User: The target is a gamma-glutamylcyclotransferase family protein from Photobacterium: MSCNVLVYGTLRAGQSNHHWLKKAGFLGACKLDNGYALYDLGLYPALIKNHDSTLPLYGEVYKVDGLTLQALDRLEEYPTLYDRHLVSTVWGKAWVYVYQLSIQGCPQIMTGDWNVYVKHRQ

The starting minibinder is: SVEEGLREIARRLASGAPLSAAIEDAERAMTALSREASTEEDLRRAEALEREVARRIDESRGDRSDDGILLWRLMRAISRIEIEAALRAAQ

Modelled complex:
Amino acid sequence: MSCNVLVYGTLRAGQSNHHWLKKAGFLGACKLDNGYALYDLGLYPALIKNHDSTLPLYGEVYKVDGLTLQALDRLEEYPTLYDRHLVSTVWGKAWVYVYQLSIQGCPQIMTGDWNVYVKHRQ
Amino acid sequence: SVEEGLREIARRLASGAPLSAAIEDAERAMTALSREASTEEDLRRAEALEREVARRIDESRGDRSDDGILLWRLMRAISRIEIEAALRAAQ
Repeated sequence: MSCNVLVYGTLRAGQSNHHWLKKAGFLGACKLDNGYALYDLGLYPALIKNHDSTLPLYGEVYKVDGLTLQALDRLEEYPTLYDRHLVSTVWGKAWVYVYQLSIQGCPQIMTGDWNVYVKHRQ
Repeated sequence: SVEEGLREIARRLASGAPLSAAIEDAERAMTALSREASTEEDLRRAEALEREVARRIDESRGDRSDDGILLWRLMRAISRIEIEAALRAAQ
């Protein structure tokens, strides 16, 4: 059994957790146009559901098997730290991890692109 | 206390104790933050621990074991302590 996962943070290509996806099938780059907001928690981001947001979210979609999904759920402490939302993408429906705790005091990533953001954060 | 939790995490990392125990220490430190004032030293301790755990995560890149998962979870728990301590210091 397999499913798609949209990743936007440390699981993206070039980021610290990407190795958890090394056996997954890369489907392609992805952009969500609205409905979410991205925040900087330091070494990792938080994605928050926000129906008023018109900011983009940039990510990547991977096809993963059940064992990989279980590992990602453990890594993200699903469902208490991050929950999963099903979203539509150009690659089909995909799970995206959504942060469940407070982001008070944390900067918003206005570009919605973790890879660009961390490159220029100095 | 916040200090006791942070010092115990450091001790467990130095001794190679189970990472799950360090995560429990982080949870206790976060609980203590809700009930007592934190200090600048507590913030510095959390920042130093976060850097040490991040270094171990980098050294373990490619490791898909339970320890890799627990290191990442510990790093996030420390990061949350750091954020909360900094927020309270600003109030």

How does it sit?

Model: Mostly on its fourth helix. Binder Trp72 lies against target Thr10, Asn17, Tyr44 and Leu75, while binder Arg76 pairs with target Glu76 and Glu77. Binder Ile69, Met75, Arg80 and Ile83 add contacts along that helix. All structures and outcomes here are computed predictions, untested by experiment.

User: Call the best design so far the template. If it acquires arginine 64 to tyrosine, which way does binding move?

Model: Probably nowhere; it is predicted to stay flat. Both side chains rest on target Trp20 from a binder loop, so an aromatic ring seems to add little. The template stays.

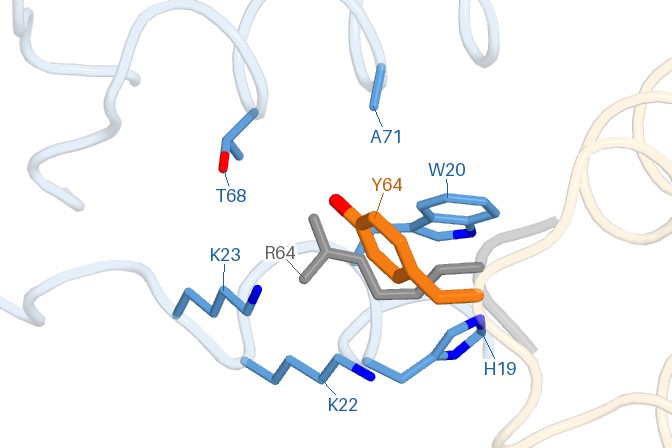
Arginine 64 to tyrosine near target His19, Trp20 and Lys22, with the old side chain gray, the new one orange and target residues blue. In every panel, a dashed line is a polar contact in that particular model; the description keeps to bonds found in a majority of the models.

User: Does arginine 80 to glutamate compromise binding?

Model: Yes, the predicted loss is large. Binder Arg80 leans on target Leu81, and with glutamate the binder has no reliable placement. A shorter, negative side chain may suit this area poorly, given the target's acidic residues.

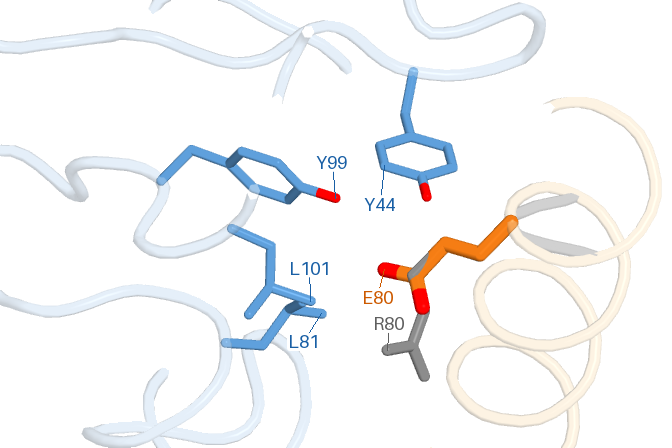
Arginine 80 to glutamate, overlaid on the template's pose, near target Tyr44, Leu81 and Tyr99.

User: Assume arginine 80 to tryptophan instead. Is binding predicted to drop?

Model: Yes, sharply. No convincing arrangement replaces the one against target Leu81. Tryptophan brings no negative charge, so losing arginine's flexible, positive side chain may be the shared problem.

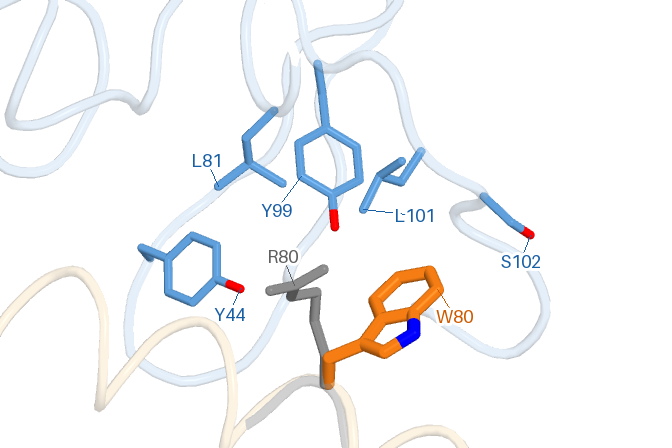
Arginine 80 to tryptophan, overlaid on the template's pose, near target Leu81, Tyr99 and Leu101.

User: Where does tryptophan 72 to leucine take binding?

Model: Far downward, the predictions say. The binder's indole spans target Thr10, Asn17, Tyr44 and Leu75, whereas the leucine variant's docking is uncertain. Leucine is hydrophobic too, but probably cannot cover that surface.

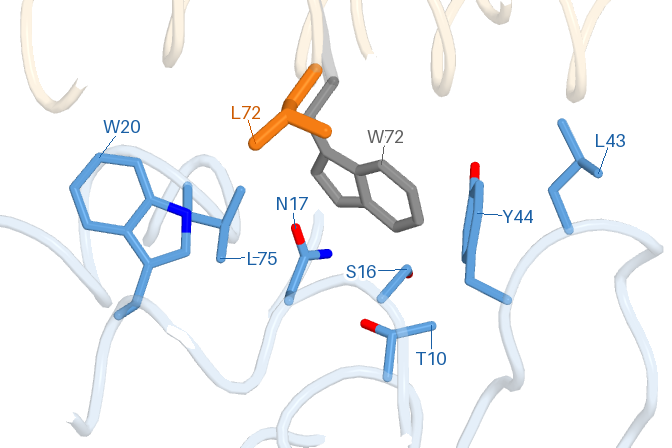
Tryptophan 72 to leucine among target Thr10, Asn17, Tyr44 and Leu75.

User: Does methionine 75 to tyrosine weaken binding?

Model: Yes, it is predicted to weaken it greatly. Binder Met75 lies on target Leu43, and with tyrosine no dependable complex emerges. A flexible chain may fit there where a rigid ring cannot.

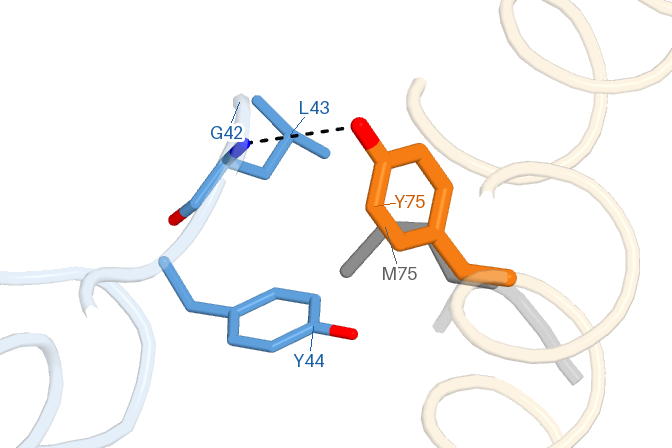
Methionine 75 to tyrosine beside target Gly42, Leu43 and Tyr44.

User: Suppose we introduce arginine 76 to lysine. Is binding expected to fall?

Model: No, it is expected to rise, and this variant becomes the template. Like arginine, lysine touches target Tyr44 and Leu81, hydrogen-bonds to the backbone of target Leu75 and pairs with target Glu77. It gives up target Glu76 but adds a backbone hydrogen bond with target Tyr44, which binder Ser79 now also touches. The smaller charged tip may let the helix seat better.

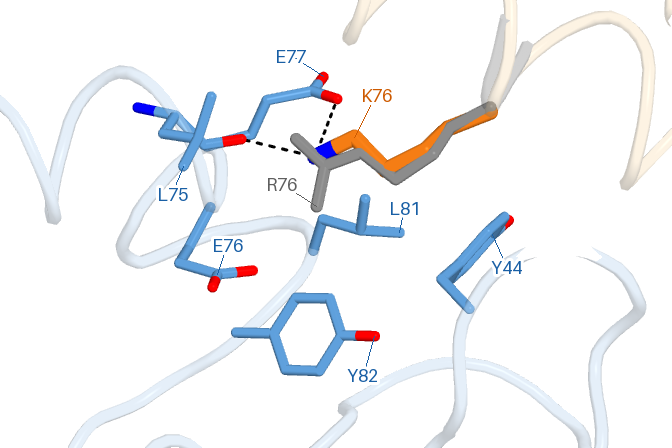
Arginine 76 to lysine near target Tyr44, Leu75, Glu76 and Glu77.

User: If the template takes both tryptophan 72 to tyrosine and lysine 76 to tyrosine, where does binding go?

Model: Steeply down in the prediction, with no trustworthy placement. The binder loses both its indole against target Asn17 and its charge beside target Glu77. Either could matter, and this variant cannot separate them.

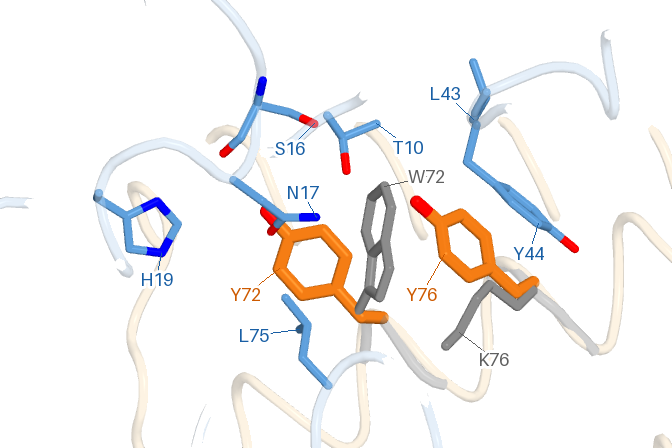
Tryptophan 72 and lysine 76 to tyrosine, overlaid on the template's pose, near target Asn17, Tyr44 and Leu75.

User: Does aspartate 66 to tryptophan, with tryptophan 72 to methionine, compromise binding?

Model: Yes, predicted binding suffers badly, and the binder's position becomes unclear. The mutations remove binder Asp66's salt bridge to target Arg74 and the ring against target Tyr44. That fits a need for binder Trp72, though neither mutation is isolated.

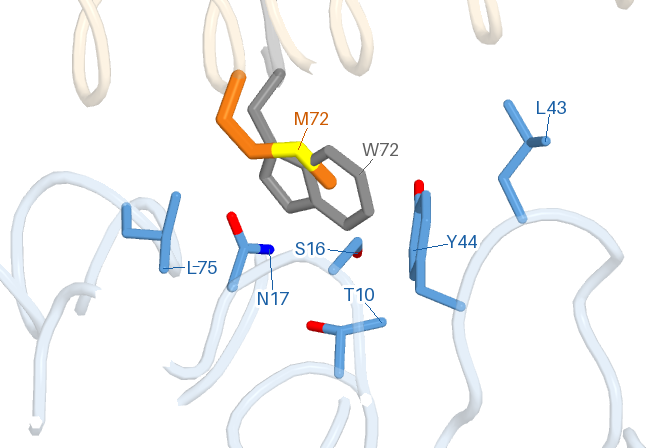
Tryptophan 72 to methionine among target Thr10, Asn17, Tyr44 and Leu75.

User: Assume arginine 80 to phenylalanine. Is binding predicted to drop?

Model: Yes, a long way. In this template binder Arg80 touches target Leu81 and Leu101, yet phenylalanine yields no credible fit. Hydrophobic bulk apparently cannot replace arginine, even beside two leucines.

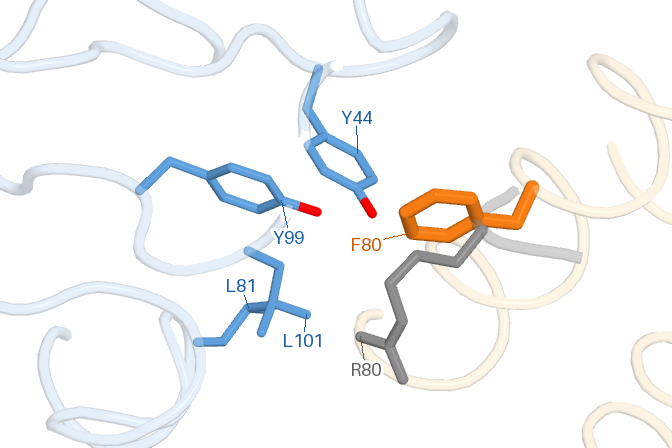
Arginine 80 to phenylalanine near target Leu81, Tyr99 and Leu101.

User: Which way does glycine 62 to leucine move binding?

Model: Predicted binding stays about level, so the template keeps glycine. This binder loop residue only grazes target His19, and leucine finds no lasting partner.

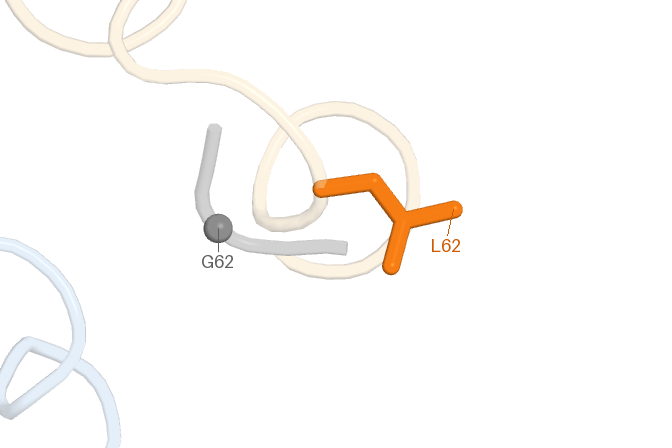
Glycine 62 to leucine, with the old binder overlaid on the new pose and no target residue close enough to draw.

User: Does glycine 62 to leucine together with isoleucine 69 to aspartate hurt binding?

Model: Yes, severely in the prediction, leaving the docking unresolved. Since the leucine alone is neutral, aspartate is the likely cause. Binder Ile69 nestles against target Trp20 and Arg74, and a carboxylate probably cannot supply that nonpolar packing, despite the positive charge nearby.

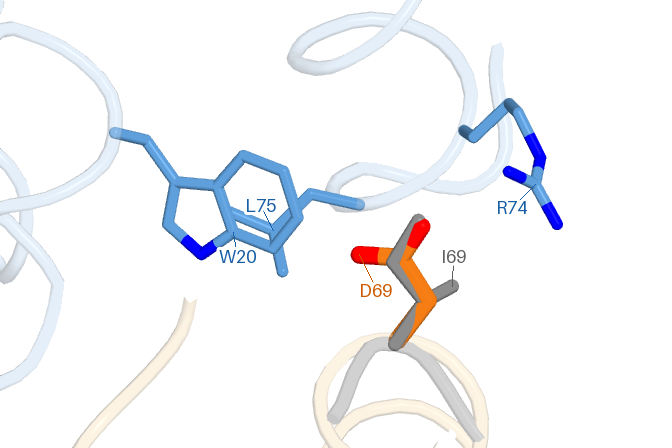
Isoleucine 69 to aspartate, overlaid on the template's pose, near target Trp20, Arg74 and Leu75.

User: Suppose glutamate 82 to arginine goes in. Is binding expected to drop?

Model: No, it is expected to rise, making this the template. Binder Glu82 has no stable contact, whereas arginine hydrogen-bonds to the backbone of target Leu41, plausibly because it is longer and can donate to a carbonyl. Elsewhere, binder Trp72 gains a hydrogen bond to target Asn17, and binder Arg64 meets the likewise positive target Lys22. Binder Glu50 and Met75 lose contact with target Leu43 and Tyr44, respectively.

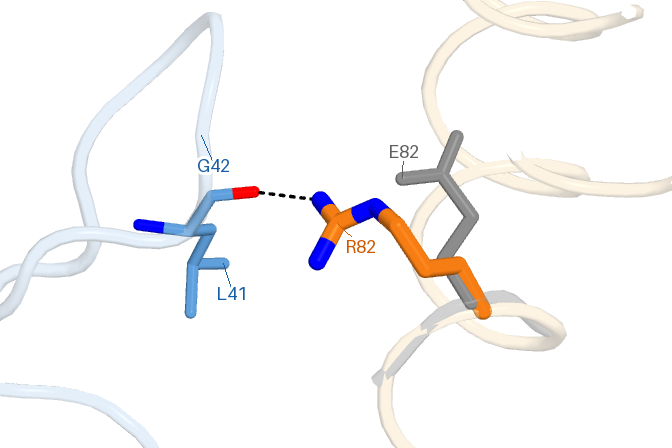
Glutamate 82 to arginine beside target Leu41 and Gly42.

User: With aspartate 58 to glutamate, where does binding head?

Model: Probably nowhere; the prediction is level and the template stands. Neither side chain engages the target steadily from the third helix. Binder Arg64 moves off target Lys22's charge, without evident benefit.

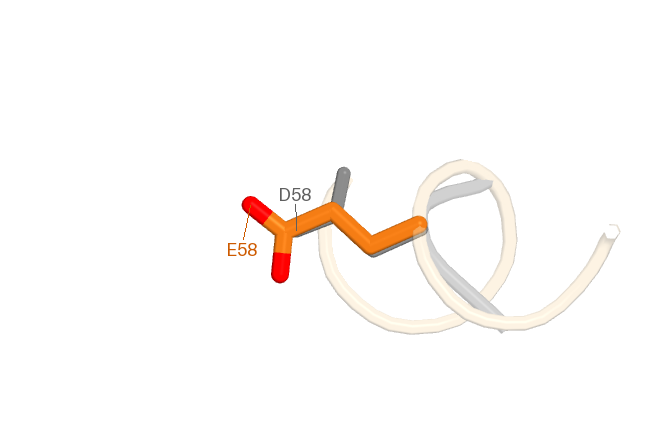
Aspartate 58 to glutamate, with no target residue close enough to draw.

User: Does aspartate 63 to tyrosine compromise binding?

Model: No, it is predicted to roughly match the template, and is not kept. Either loop residue makes a backbone hydrogen bond to target His19, which may explain the tolerance. Binder Arg80 gains a hydrogen bond to target Ser102's backbone, while binder Arg64 leaves target Lys22.

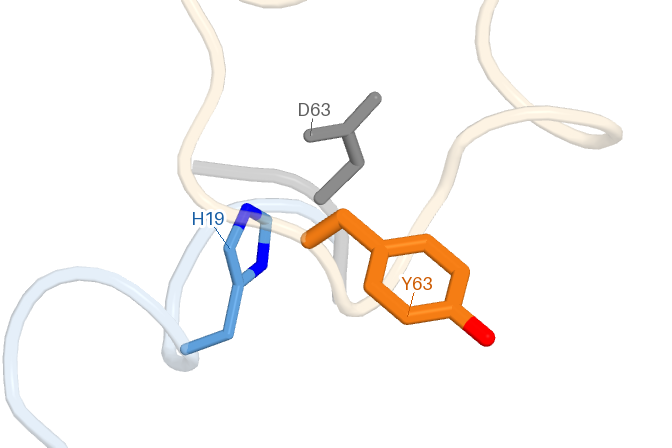
Aspartate 63 to tyrosine beside target His19.

User: Assume glutamate 4 to arginine and arginine 64 to threonine. Is binding predicted to fall?

Model: No, it is predicted to rise, and both enter the template. Binder Arg64 touches target His19, Trp20 and Lys22, with its charge close to target Lys22 and Lys23. Threonine keeps only the Trp20 contact, possibly easing repulsion. Binder Ala54 now meets target Leu43, and binder Arg80 bonds to target Ser102's backbone. Binder position 4, in the first helix, has no regular contact either way, but neither mutation is tested alone, so the credit stays with the pair.

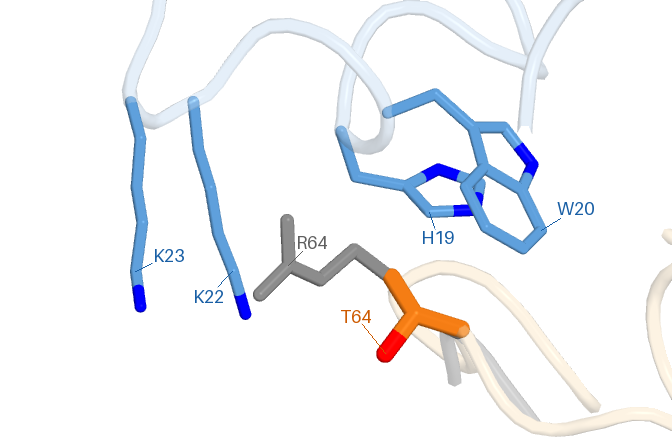
Arginine 64 to threonine near target His19, Trp20, Lys22 and Lys23.

User: If the template acquires glutamate 50 to glutamine and arginine 80 to alanine, which way does binding move?

Model: Far downward, by prediction, so neither is kept. Binder Glu50, in the third helix, only brushes target Leu41, and glutamine holds no contact. Binder Arg80 rests on target Leu101 and hydrogen-bonds to target Tyr99 and Ser102, while alanine scarcely reaches target Tyr44 and Leu101. Binder Arg82 also loses its bond to target Leu41, and binder Glu27 nears the likewise negative target Glu77. Losing Arg80 would fit the other variants there, though its effect is not isolated here.

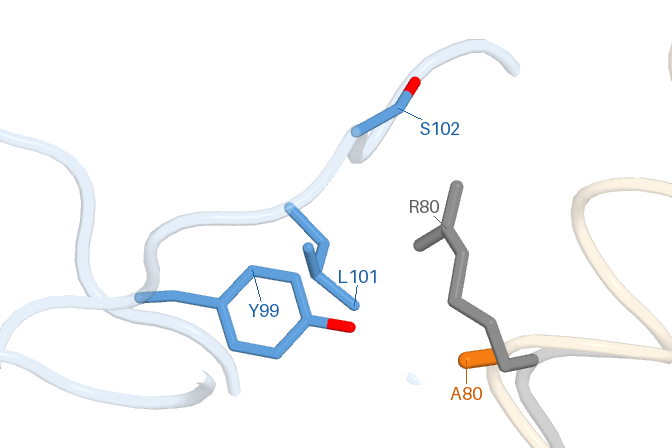
Arginine 80 to alanine near target Tyr99, Leu101 and Ser102.

User: Which design comes out best overall?

Model: The one combining arginine 76 to lysine, glutamate 82 to arginine, glutamate 4 to arginine and arginine 64 to threonine. It is predicted to bind far better than the start, with a confidently modelled interface.

Its sequence is: SVERGLREIARRLASGAPLSAAIEDAERAMTALSREASTEEDLRRAEALEREVARRIDESRGDTSDDGILLWRLMKAISRIRIEAALRAAQ

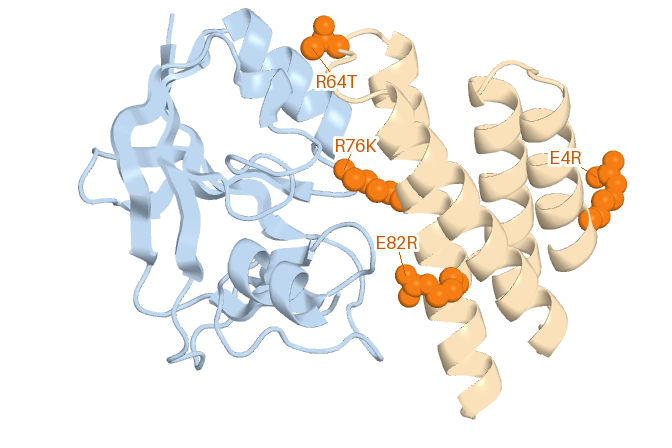
The whole final complex, with the target pale blue, the binder pale orange and side chains that differ from the start as orange spheres.

User: What does this target want from a binder?

Model: The predictions favor a fourth helix that mixes nonpolar packing with flexible positive side chains. For packing, they favor binder Ile69 on target Trp20 and Arg74, binder Trp72 among target Asn17, Leu43, Tyr44 and Leu75, and binder Met75 on target Leu43.

For polar contacts, they favor binder Lys76 beside target Tyr44 and the acidic pair, where its final salt bridge is to target Glu76. Binder Arg80 supplies hydrogen bonds to target Tyr99 and Ser102, and binder Arg82 to target Leu41's backbone.

Binder positions 58, 62 and 63 tolerate the mutations tried, and a small neutral residue at 64 may suit the target's nearby lysines. The predictions disfavor replacing the binder's Trp72 or Arg80, or giving it an acid at 69 or a bulky ring at 75.